The target was an aminoglycoside phosphotransferase family protein from *Salinicola corii*, possibly a single domain of it. Enzymes of this family typically inactivate aminoglycoside antibiotics by phosphorylating them.

Target sequence: MALVAYRLPRVFSHGDLHPQNVLIQNSTGAPVLIDWDHAGMLPVGCDLARLLLSVPPRLAESWIEAAQERKGGPRPDAMLLGWLIMTYFAMSQRHSEFHDTEAGRHLHRRFAELSSRRRPGVGGVFHEN

The starting binder was a minibinder of 63 residues.

Starting binder sequence: MAELSEDAKFLRKLVYAALAYKLRAQGYDATEDDVKKVDYFADDPEEQKRAIKKLKKKLKKRQ

A model of the two together, with the target as the first chain:
């Protein structure tokens, strides 16, 4: 898991992007990010995955799939895979019992499905440990 | 007024959905529309905290 995330491109990231670190600016209606204390170069998709941990996984998948239909959006399979990897990693490291929840089992199943589909002929799905 | 990008609109909608879900997890009968109807336009974190507290009080009276 961590080694797959290491291979993703790194981009300047907020590092702690949960819903209450987003203000909706009065004058414009625009989202404004606050609390950059954790900012740094993180694998692409980390900020979005962190934000999506605040909604049920099926809703998060729905949002990612809708974004995949827009012209100029992130590449569909890469964004979804990155989101699932980072969501699973974050939850596994912060909530040791997450694997036994419905949300955790759903994300694990989606991860296994995408890994099988994406790399049928290249051998191992992801580096372990 | 300047037009918001599609990414900015997407993020704003996600924030509303995430807040509604978080409130439901805390026991409030909240919807995305409830979050939208409260002036969630905060200029700083303290205004955001007050807006969320006000919304919680409104939802509690409704339940």
């Amino acid at each position: 898991m961590a080694l797959v995330a290491y291979r993703l491109p790194r981009v300047f990231s907020h590092g702690d992007l949960h819903p209450q670190n987003v203000l909706i600016q009065n004058s414009t209606g625009a989202p404004v990010l606050i609390d950059w204390d954790h900012a740094g170069m993180l694998p692409v998709g980390c900020d979005l995955a962190r934000l999506l941990l605040s909604v049920p996984p099926r809703l998060a998948e729905s949002w990612i799939e809708a974004a995949q239909e827009r012209k100029g959006g992130p590449r569909p399979d890469a964004m979804l895979l990155g989101w699932l990897i980072m969501t699973y990693f974050a939850m596994s490291q912060r909530h040791s019992e997450f694997h036994d929840t419905e949300a955790g089992r759903h994300l694990h199943r989606r991860f296994a499905e995408l890994s099988s589909r994406r790399r049928p002929g290249v051998g191992g799905v992801f580096h372990e440990n | 007024m300047a037009e918001l990008s599609e990414d900015a609109k997407f993020l704003r909608k996600l924030v509303y959905a995430a807040l509604a879900y978080k409130l439901r997890a805390q026991g409030y009968d909240a919807t995305e529309d409830d979050v939208k109807k409260v002036d969630y336009f905060a200029d700083d974190p303290e205004e955001q905290k007050r807006a969320i507290k006000k919304l919680k009080k409104k939802l509690k009276k409704r339940q």

No binding was measured; every structure and every effect described here was computed by a structure prediction model.

The site combined a strand, running from Val22 to Gln25, with a greasy helical surface that included Leu48, Leu51, Leu52 and Trp63. Pro19, Gly29, Ala30, Pro31, Ser54, Val55 and Pro56 lay around these, and Arg70 and Lys71 added positive charge. The binder met the helical surface mainly with its helix 1 and the strand mainly with the loop around residues 40 to 43. Each variant below is compared with the template, meaning the best design up to that point.

## Ala8Leu and Phe10Met

With Ala8Leu and Phe10Met engineered into the template, the target was predicted to find the binder a looser partner. Both positions are in helix 1. In the template, Ala8 rested on the target's Pro31 and Phe10 lay against Trp63 and Ala67. The model could not place the variant reliably, so its new contacts cannot be read. Losing an aromatic ring beside Trp63 may have contributed, but the changes were not separated. The template stayed as it was.

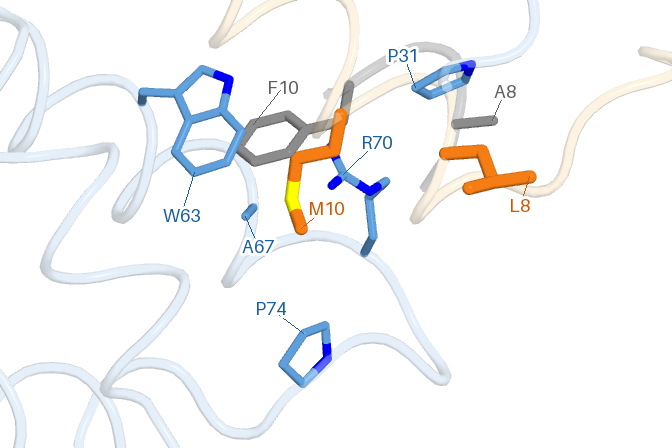
Ala8Leu and Phe10Met near target residues Pro31, Trp63, Ala67, Arg70 and Pro74, with the old side chains in gray, the new ones in orange and the target's residues in blue. Here and below, any dashes link polar atoms that lie close in one sampled model; the text counts only contacts that most of the models share.

## Leu14Ala and Asp44Ser

On the matter of Leu14Ala and Asp44Ser, predicted binding improved greatly. Leu14, in helix 1, had touched the target's Leu51, Leu52 and Trp63; Ala14 kept only Leu51. Residue 44, in the loop, brushed Leu23 before and after. Elsewhere, Phe10 reached Leu48, the backbone of Ala18 hydrogen-bonded to Ser54, and Asp43 hydrogen-bonded to the backbone of Asn26. A smaller side chain at 14 perhaps suited a crowded spot, though Asp44Ser came with it. Both changes entered the template.

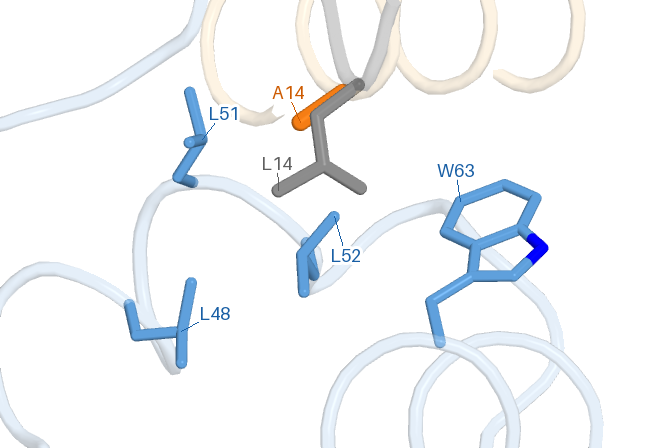
Leu14Ala beside target residues Leu48, Leu51, Leu52 and Trp63.

## Leu4Glu, Phe41Trp, Ala42Ile and Pro45Asn

In the variant with Leu4Glu, Phe41Trp, Ala42Ile and Pro45Asn, recognition of the target was predicted to be much poorer. Near the start of the binder, Leu4 had sat on Ala30; Glu4 made only slight contact with Gly29, Ala30 and Pro31. Trp41 kept Asn26 and added Gly29, Ile42 kept its backbone pairing with Ile24, and Asn45 stayed against Ile34. Lys13 lost Trp63. A charged residue in place of a greasy one at 4 is a plausible cost, but not an isolated one. None of the changes was kept.

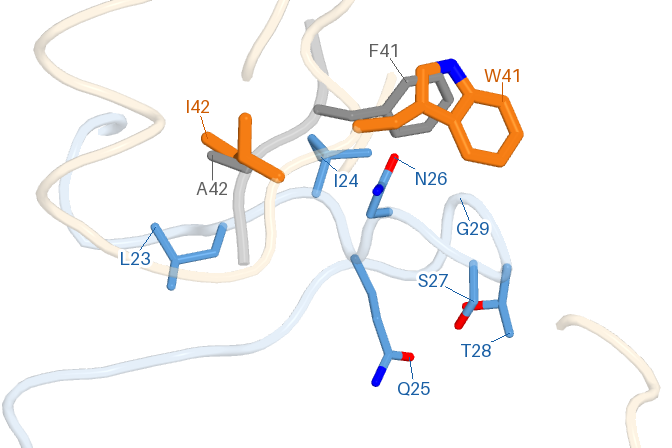
Phe41Trp and Ala42Ile near target residues Leu23, Ile24, Gln25, Asn26, Ser27, Thr28 and Gly29.

## Tyr40Val and Ala42Gln

With Tyr40Val and Ala42Gln in the binding loop, the binder was predicted to be a looser partner for the target. Tyr40 had only grazed the target's Ile24, and Val40 made no lasting contact. Gln42 gave up the backbone pairing with Ile24 for faint contact with Leu23, Ile24 and Asn26, while Lys13 lost Trp63. The smaller, non-aromatic Val40 may have left the strand less well covered. The template was unchanged.

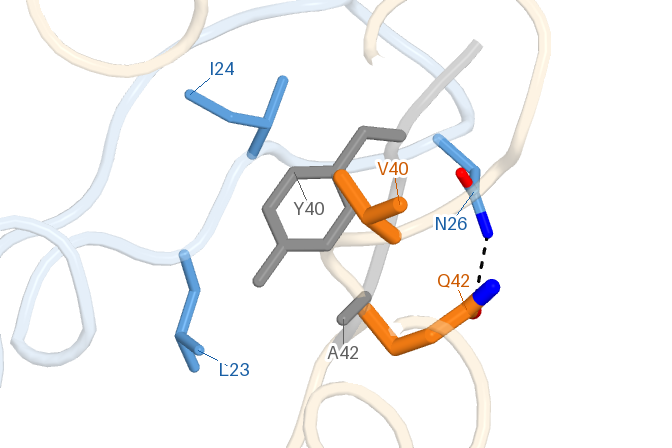
Tyr40Val and Ala42Gln near target residues Leu23, Ile24 and Asn26.

## Ala18Arg and Phe41Ile

On the matter of Ala18Arg and Phe41Ile, predicted binding suffered badly. Ala18, in helix 1, had rested on Pro19, with its backbone hydrogen-bonded to Ser54; Phe41, in the loop, had covered Asn26. The model found no dependable placement for the variant. Arginine is far larger than alanine and charged, so it may have fitted poorly at 18, although Phe41Ile could also have done harm. Neither change went forward.

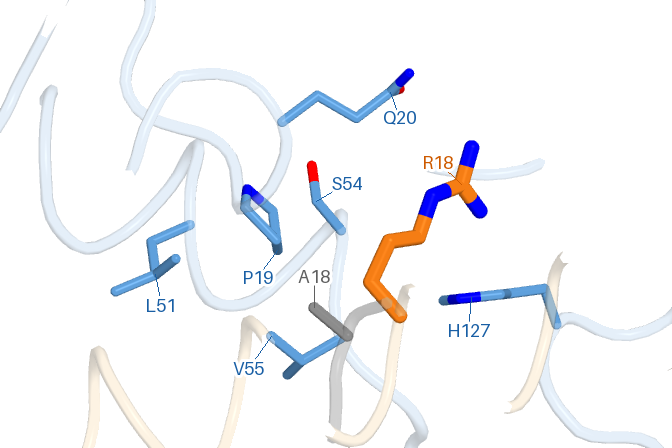
Ala18Arg near target residues Pro19, Gln20, Leu51, Ser54, Val55 and His127.

## Ala18Arg and Tyr21Arg

In the variant with Ala18Arg and Tyr21Arg, recognition of the target was predicted to be much poorer. Ala18 had the contacts just described, and Tyr21, one helical turn further on, had covered Ser54, Val55, Pro56 and Leu59. Once more the binder could not be placed with confidence. The changes put two positive charges where a small residue and an aromatic one had faced a largely nonpolar patch, a likely mismatch. The template stood.

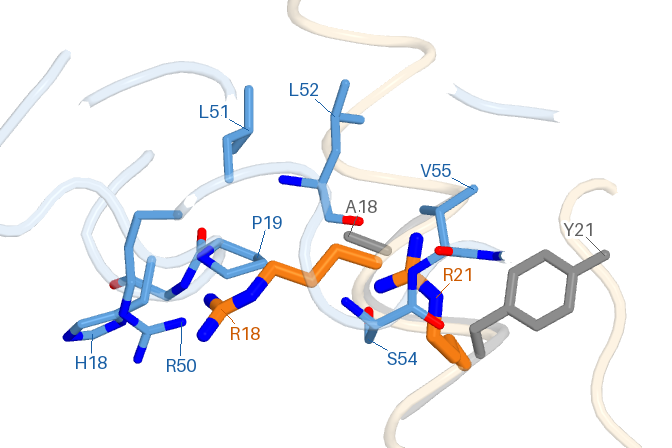
Ala18Arg and Tyr21Arg, with the variant laid onto the earlier design's pose, near target residues His18, Pro19, Gln20, Arg50, Leu51, Leu52, Ser54, Val55 and Pro56.

## Arg12Trp and Glu47Ser

With Arg12Trp and Glu47Ser in place, the target was predicted to find the binder a much looser partner. Arg12, in helix 1, had lain on Ile24 and hydrogen-bonded to the backbone of Gly29. Trp12 kept both and added Val22, Ala30 and Pro31. Glu47, in helix 3, had skimmed Asn26; Ser47 did not touch the target steadily. The binder also shifted on the target, and Phe41 and Asp43 lost their contacts with Asn26. The bulk of tryptophan may have forced that shift, cancelling its local gains. The changes were dropped.

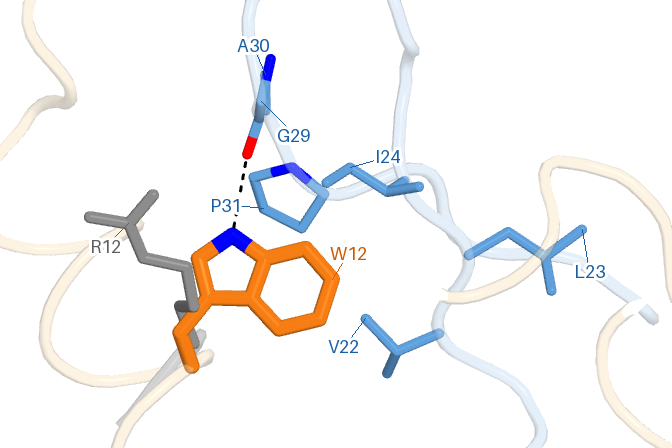
Arg12Trp near target residues Val22, Leu23, Ile24, Gly29, Ala30 and Pro31.

## Lys13Val and Leu19Pro

On the matter of Lys13Val and Leu19Pro, both in helix 1, predicted binding suffered badly. Lys13 had lain along Trp63 and Leu19 against Pro19 of the target. The variant had no trustworthy pose. Proline disfavors helices, so Leu19Pro may have disturbed the element that carried much of the interface; the part played by Lys13Val is unknown. The template remained.

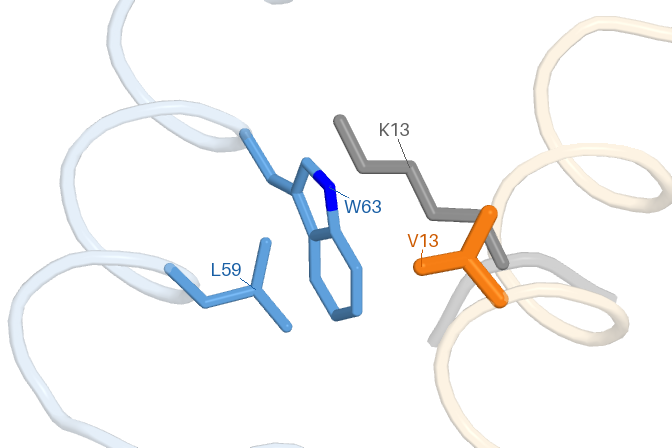
Lys13Val near target residues Leu59 and Trp63.

## Ala2Gln and Ala42Gln

In the variant with Ala2Gln and Ala42Gln, recognition of the target was predicted to be about as good as before. Residue 2 had no steady contact in either form. Gln42 again exchanged the backbone pairing with Ile24 for light contact with Leu23, Ile24 and Asn26, and Asp43 lost its hydrogen bond to the backbone of Asn26. The loop apparently tolerated this, which makes Tyr40Val the likelier culprit in the earlier variant that shared Ala42Gln. With no gain, the template was retained.

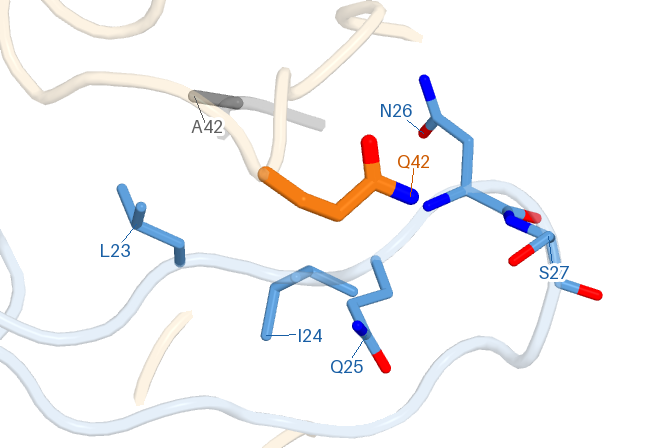
Ala42Gln, with the old binder laid onto the new pose, near target residues Leu23, Ile24, Gln25, Asn26 and Ser27.

## Arg12Leu, Lys13Arg, Ala18Pro and Phe41Gln

With Arg12Leu, Lys13Arg, Ala18Pro and Phe41Gln combined, the binder was predicted to be a much looser partner. The template's Arg12 held Ile24 and the backbone of Gly29, Lys13 lay on Trp63, Ala18 met Pro19 and Ser54, and Phe41 covered Asn26. The variant could not be positioned reliably. Proline within helix 1 is a plausible cause, but every other change also altered a contact residue. Nothing was carried forward.

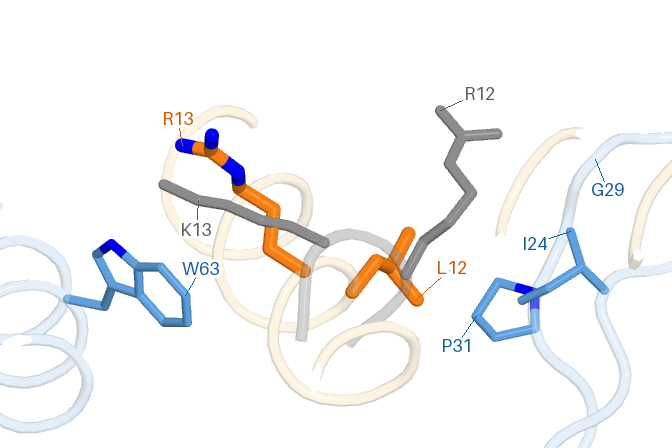
Arg12Leu and Lys13Arg, with the variant laid onto the earlier design's pose, near target residues Ile24, Gly29, Pro31 and Trp63.

## Ala8Thr and Ala17Tyr

On the matter of Ala8Thr and Ala17Tyr, predicted binding suffered. Thr8 still met Pro31, Tyr17 still met Trp63, and Arg12 even gained Gly29. The contacts therefore do not explain the result. The template did not change.

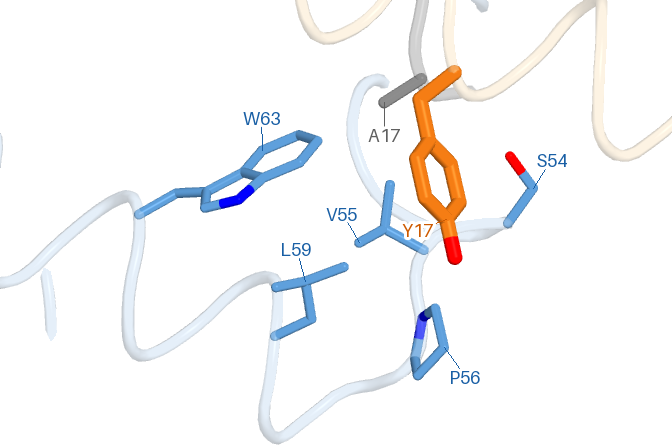
Ala17Tyr near target residues Ser54, Val55, Pro56, Leu59 and Trp63.

## Met1Pro, Phe41Asp, Ala42Asn and Glu47Ser

In the variant with Met1Pro, Phe41Asp, Ala42Asn and Glu47Ser, recognition of the target was predicted to be poorer. Met1 and Glu47 lost only slight contacts, with Thr28 and Asn26. Asp41 hardly reached Asn26, which Phe41 had covered, and Asn42 lost the backbone pairing with Ile24. Asp39 and the backbone of Tyr40 gained hydrogen bonds to Asn26, but Lys22 and Ile52 lost Gln20, and Asp43 lost the backbone of Asn26. Replacing an aromatic ring with a small acid probably weakened the loop's cover. The template was kept.

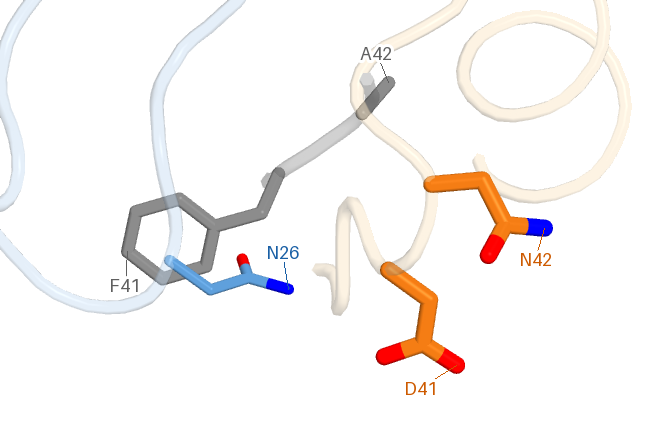
Phe41Asp and Ala42Asn, with the old binder laid onto the new pose, near target residue Asn26.

## Lys13Arg, Ala18Val, Leu19Tyr and Ile52Leu

With Lys13Arg, Ala18Val, Leu19Tyr and Ile52Leu introduced, the target was predicted to find the binder a looser partner. Arg13 left Trp63 and came near the target's Arg70, a like charge. Val18 touched Pro19 and Val55 but lost the backbone hydrogen bond to Ser54. Tyr19 kept Pro19, while Leu52, in helix 3, lost Gln20. Glu6 lost its salt bridge with Arg70, Ala14 lost Leu51, and Lys22 lost its hydrogen bond to Gln20. Charge repulsion at 13 may be part of the cost. The template was not altered.

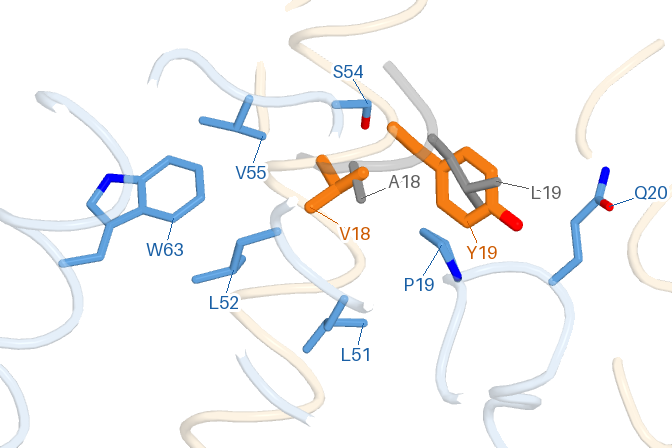
Ala18Val and Leu19Tyr near target residues Pro19, Gln20, Leu51, Leu52, Ser54, Val55 and Trp63.

## Ala18Leu and Leu19Phe

On the matter of Ala18Leu and Leu19Phe, predicted binding suffered badly. Leu18 touched Pro19, Leu52 and Val55, more of the target than Ala18 had, but the backbone hydrogen bond to Ser54 was gone. Phe19 still met Pro19, and Ala42 gained Gln25. Against that, Glu6 lost Arg70, Lys13 lost Trp63 and Ala14 lost Leu51. The extra bulk at 18 may have displaced neighboring contacts. Both changes were set aside.

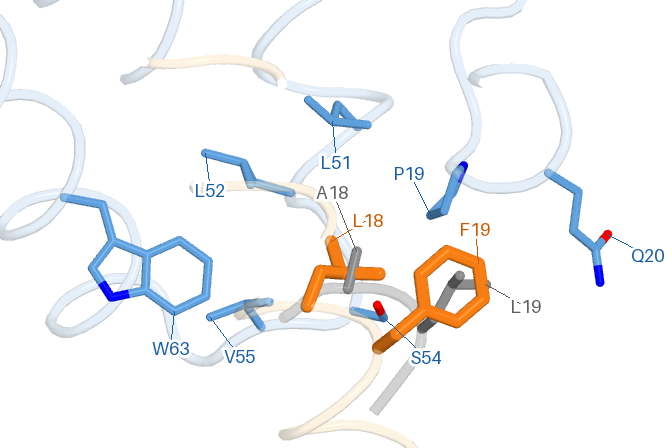
Ala18Leu and Leu19Phe near target residues Pro19, Gln20, Leu51, Leu52, Ser54, Val55 and Trp63.

## Ala42Thr and Asp43Asn

In the variant with Ala42Thr and Asp43Asn, recognition of the target was predicted to be essentially intact. Thr42 lost the backbone pairing with Ile24 and only lightly touched Leu23 and Ile24. Asp43 had hydrogen-bonded to Asn26; Asn43 merely brushed Leu23. Lys13 and Leu19 also lost Trp63 and Pro19. Why such losses cost so little is not clear from the contacts. The template stayed in place.

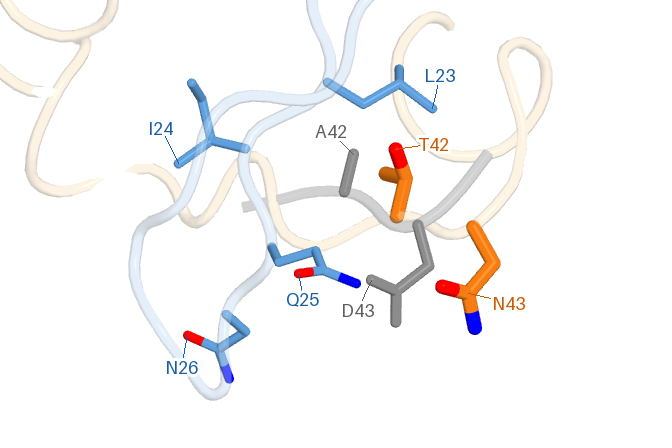
Ala42Thr and Asp43Asn near target residues Leu23, Ile24, Gln25 and Asn26.

## Leu11Trp, Val15Ala, Ala17Leu and Leu19Trp

With Leu11Trp, Val15Ala, Ala17Leu and Leu19Trp built into helix 1, the target was predicted to find the binder a tighter partner. Leu11 had met Pro31; Trp11 instead covered Leu17, Asp47, Leu48 and Leu51. Ala15 kept Val22, and Leu17 kept Trp63 while adding Val55. Trp19 kept Pro19, adding Gln20 and a hydrogen bond to the backbone of Pro19. Lys22 and Gln48 lost Gln20. Larger aromatic and greasy surfaces probably suited this nonpolar region, but the changes cannot be ranked. All of them joined the template.

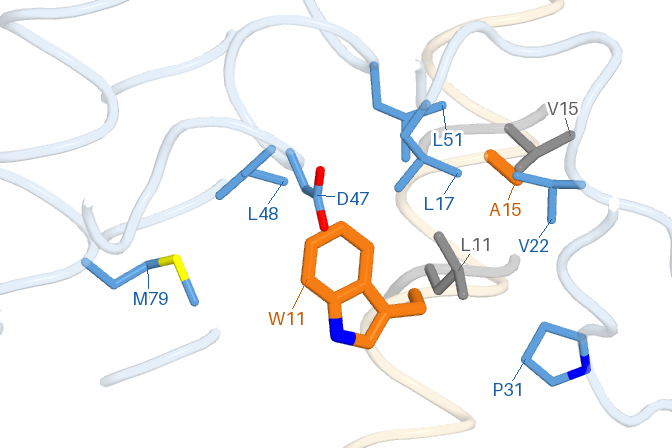
Leu11Trp and Val15Ala near target residues Leu17, Val22, Pro31, Asp47, Leu48, Leu51 and Met79.

## Phe10Glu and Asp43Asn

On the matter of Phe10Glu and Asp43Asn, predicted binding suffered. Phe10 had covered Leu48, Trp63 and Ala67. Glu10 kept Trp63 and formed salt bridges with Arg70 and Lys71, but lost the other two. Asn43 lost the hydrogen bond to the backbone of Asn26. Trp11 also lost Asp47, Lys13 lost Trp63, and the backbone of Ala18 lost Ser54. The new charge pairs apparently did not repay the lost greasy contact. The template held.

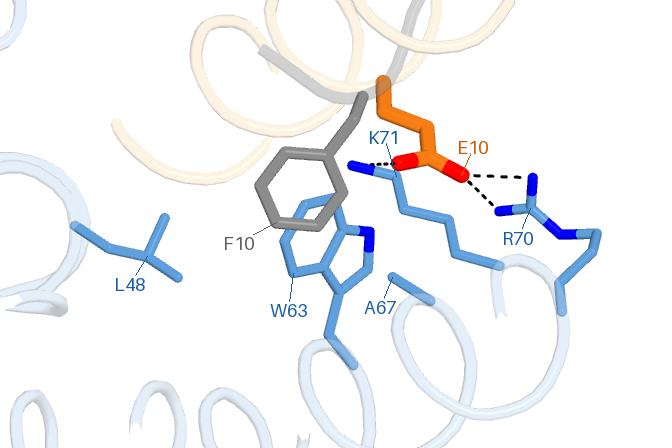
Phe10Glu near target residues Leu48, Trp63, Ala67, Arg70 and Lys71.

## Asp39Leu and Ala42Ser

In the variant with Asp39Leu and Ala42Ser, recognition of the target was predicted to be better. Asp39 had made no steady contact; Leu39 lay on Ile24. Ser42 exchanged the backbone pairing with Ile24 for a hydrogen bond to Asn26. Tyr40 gained Ile24 and Asn26, and Phe41 paired with Asn26 through the backbone. Arg12 lost Pro31, Leu17 lost Val55, and the backbone of Ala18 lost Ser54. A greasy residue facing Ile24 is a sensible match, though Ala42Ser may have helped. Both changes were adopted.

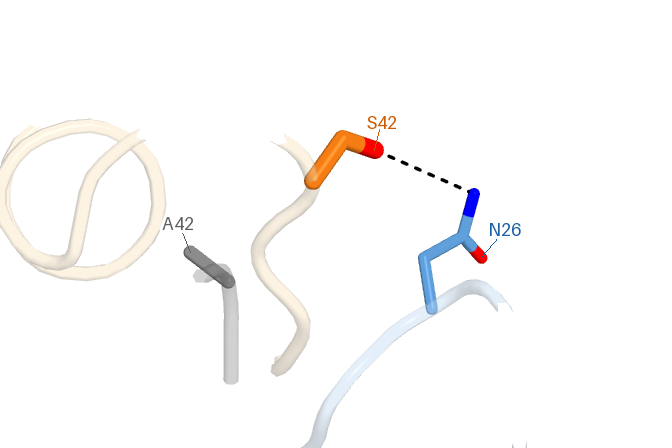
Ala42Ser, with the old binder laid onto the new pose, near target residue Asn26.

## The best design

This last variant was the best overall, predicted to bind far better than the starting binder. It carried Leu11Trp, Leu14Ala, Val15Ala, Ala17Leu, Leu19Trp, Asp39Leu, Ala42Ser and Asp44Ser.

Best design sequence: MAELSEDAKFWRKAAYLAWAYKLRAQGYDATEDDVKKVLYFSDSPEEQKRAIKKLKKKLKKRQ

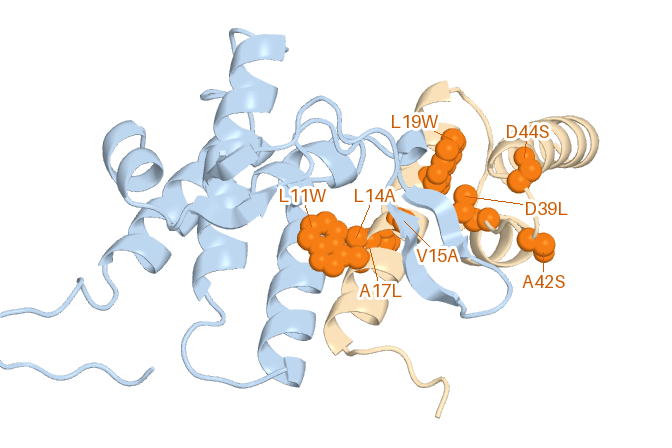
The whole complex, with the target in pale blue, the binder in pale orange and the side chains that differ from the start as orange spheres.

## What this target wants from a binder

The predictions favor a helix that offers the target's greasy surface aromatic and nonpolar side chains. Phe10 fits Leu48, Trp63 and Ala67, and both methionine and glutamate there came in poorer variants. Trp11, Leu17 and Trp19 arrived together in an improved one, so their separate worth is unknown. Tyr21 covers the patch from Ser54 to Leu59, and arginine there belonged to a failing pair.

Small residues are favored where the helix lies close. Alanine at 14 came with the large early gain. At 18, arginine, proline, valine and leucine all appeared in poorer variants, always with companions, so alanine is the safer choice.

Arg12 joins Ile24 to the backbone of Gly29, and neither tryptophan nor leucine replaced it successfully. Lys13 is best left alone, since arginine may meet Arg70 there.

In the loop, the predictions favor Leu39 and Tyr40 against Ile24, and phenylalanine at 41, where tryptophan, isoleucine, glutamine and aspartate all came in poorer variants. Position 42 is more forgiving: glutamine and threonine each appeared in a variant that held level, and serine in a better one.

The things to avoid are proline within helix 1, bulk or charge at 18, and charge in place of greasy contact at 4 or 10. New contacts alone are not a reliable guide, because several variants gained them locally and were still predicted to bind less well.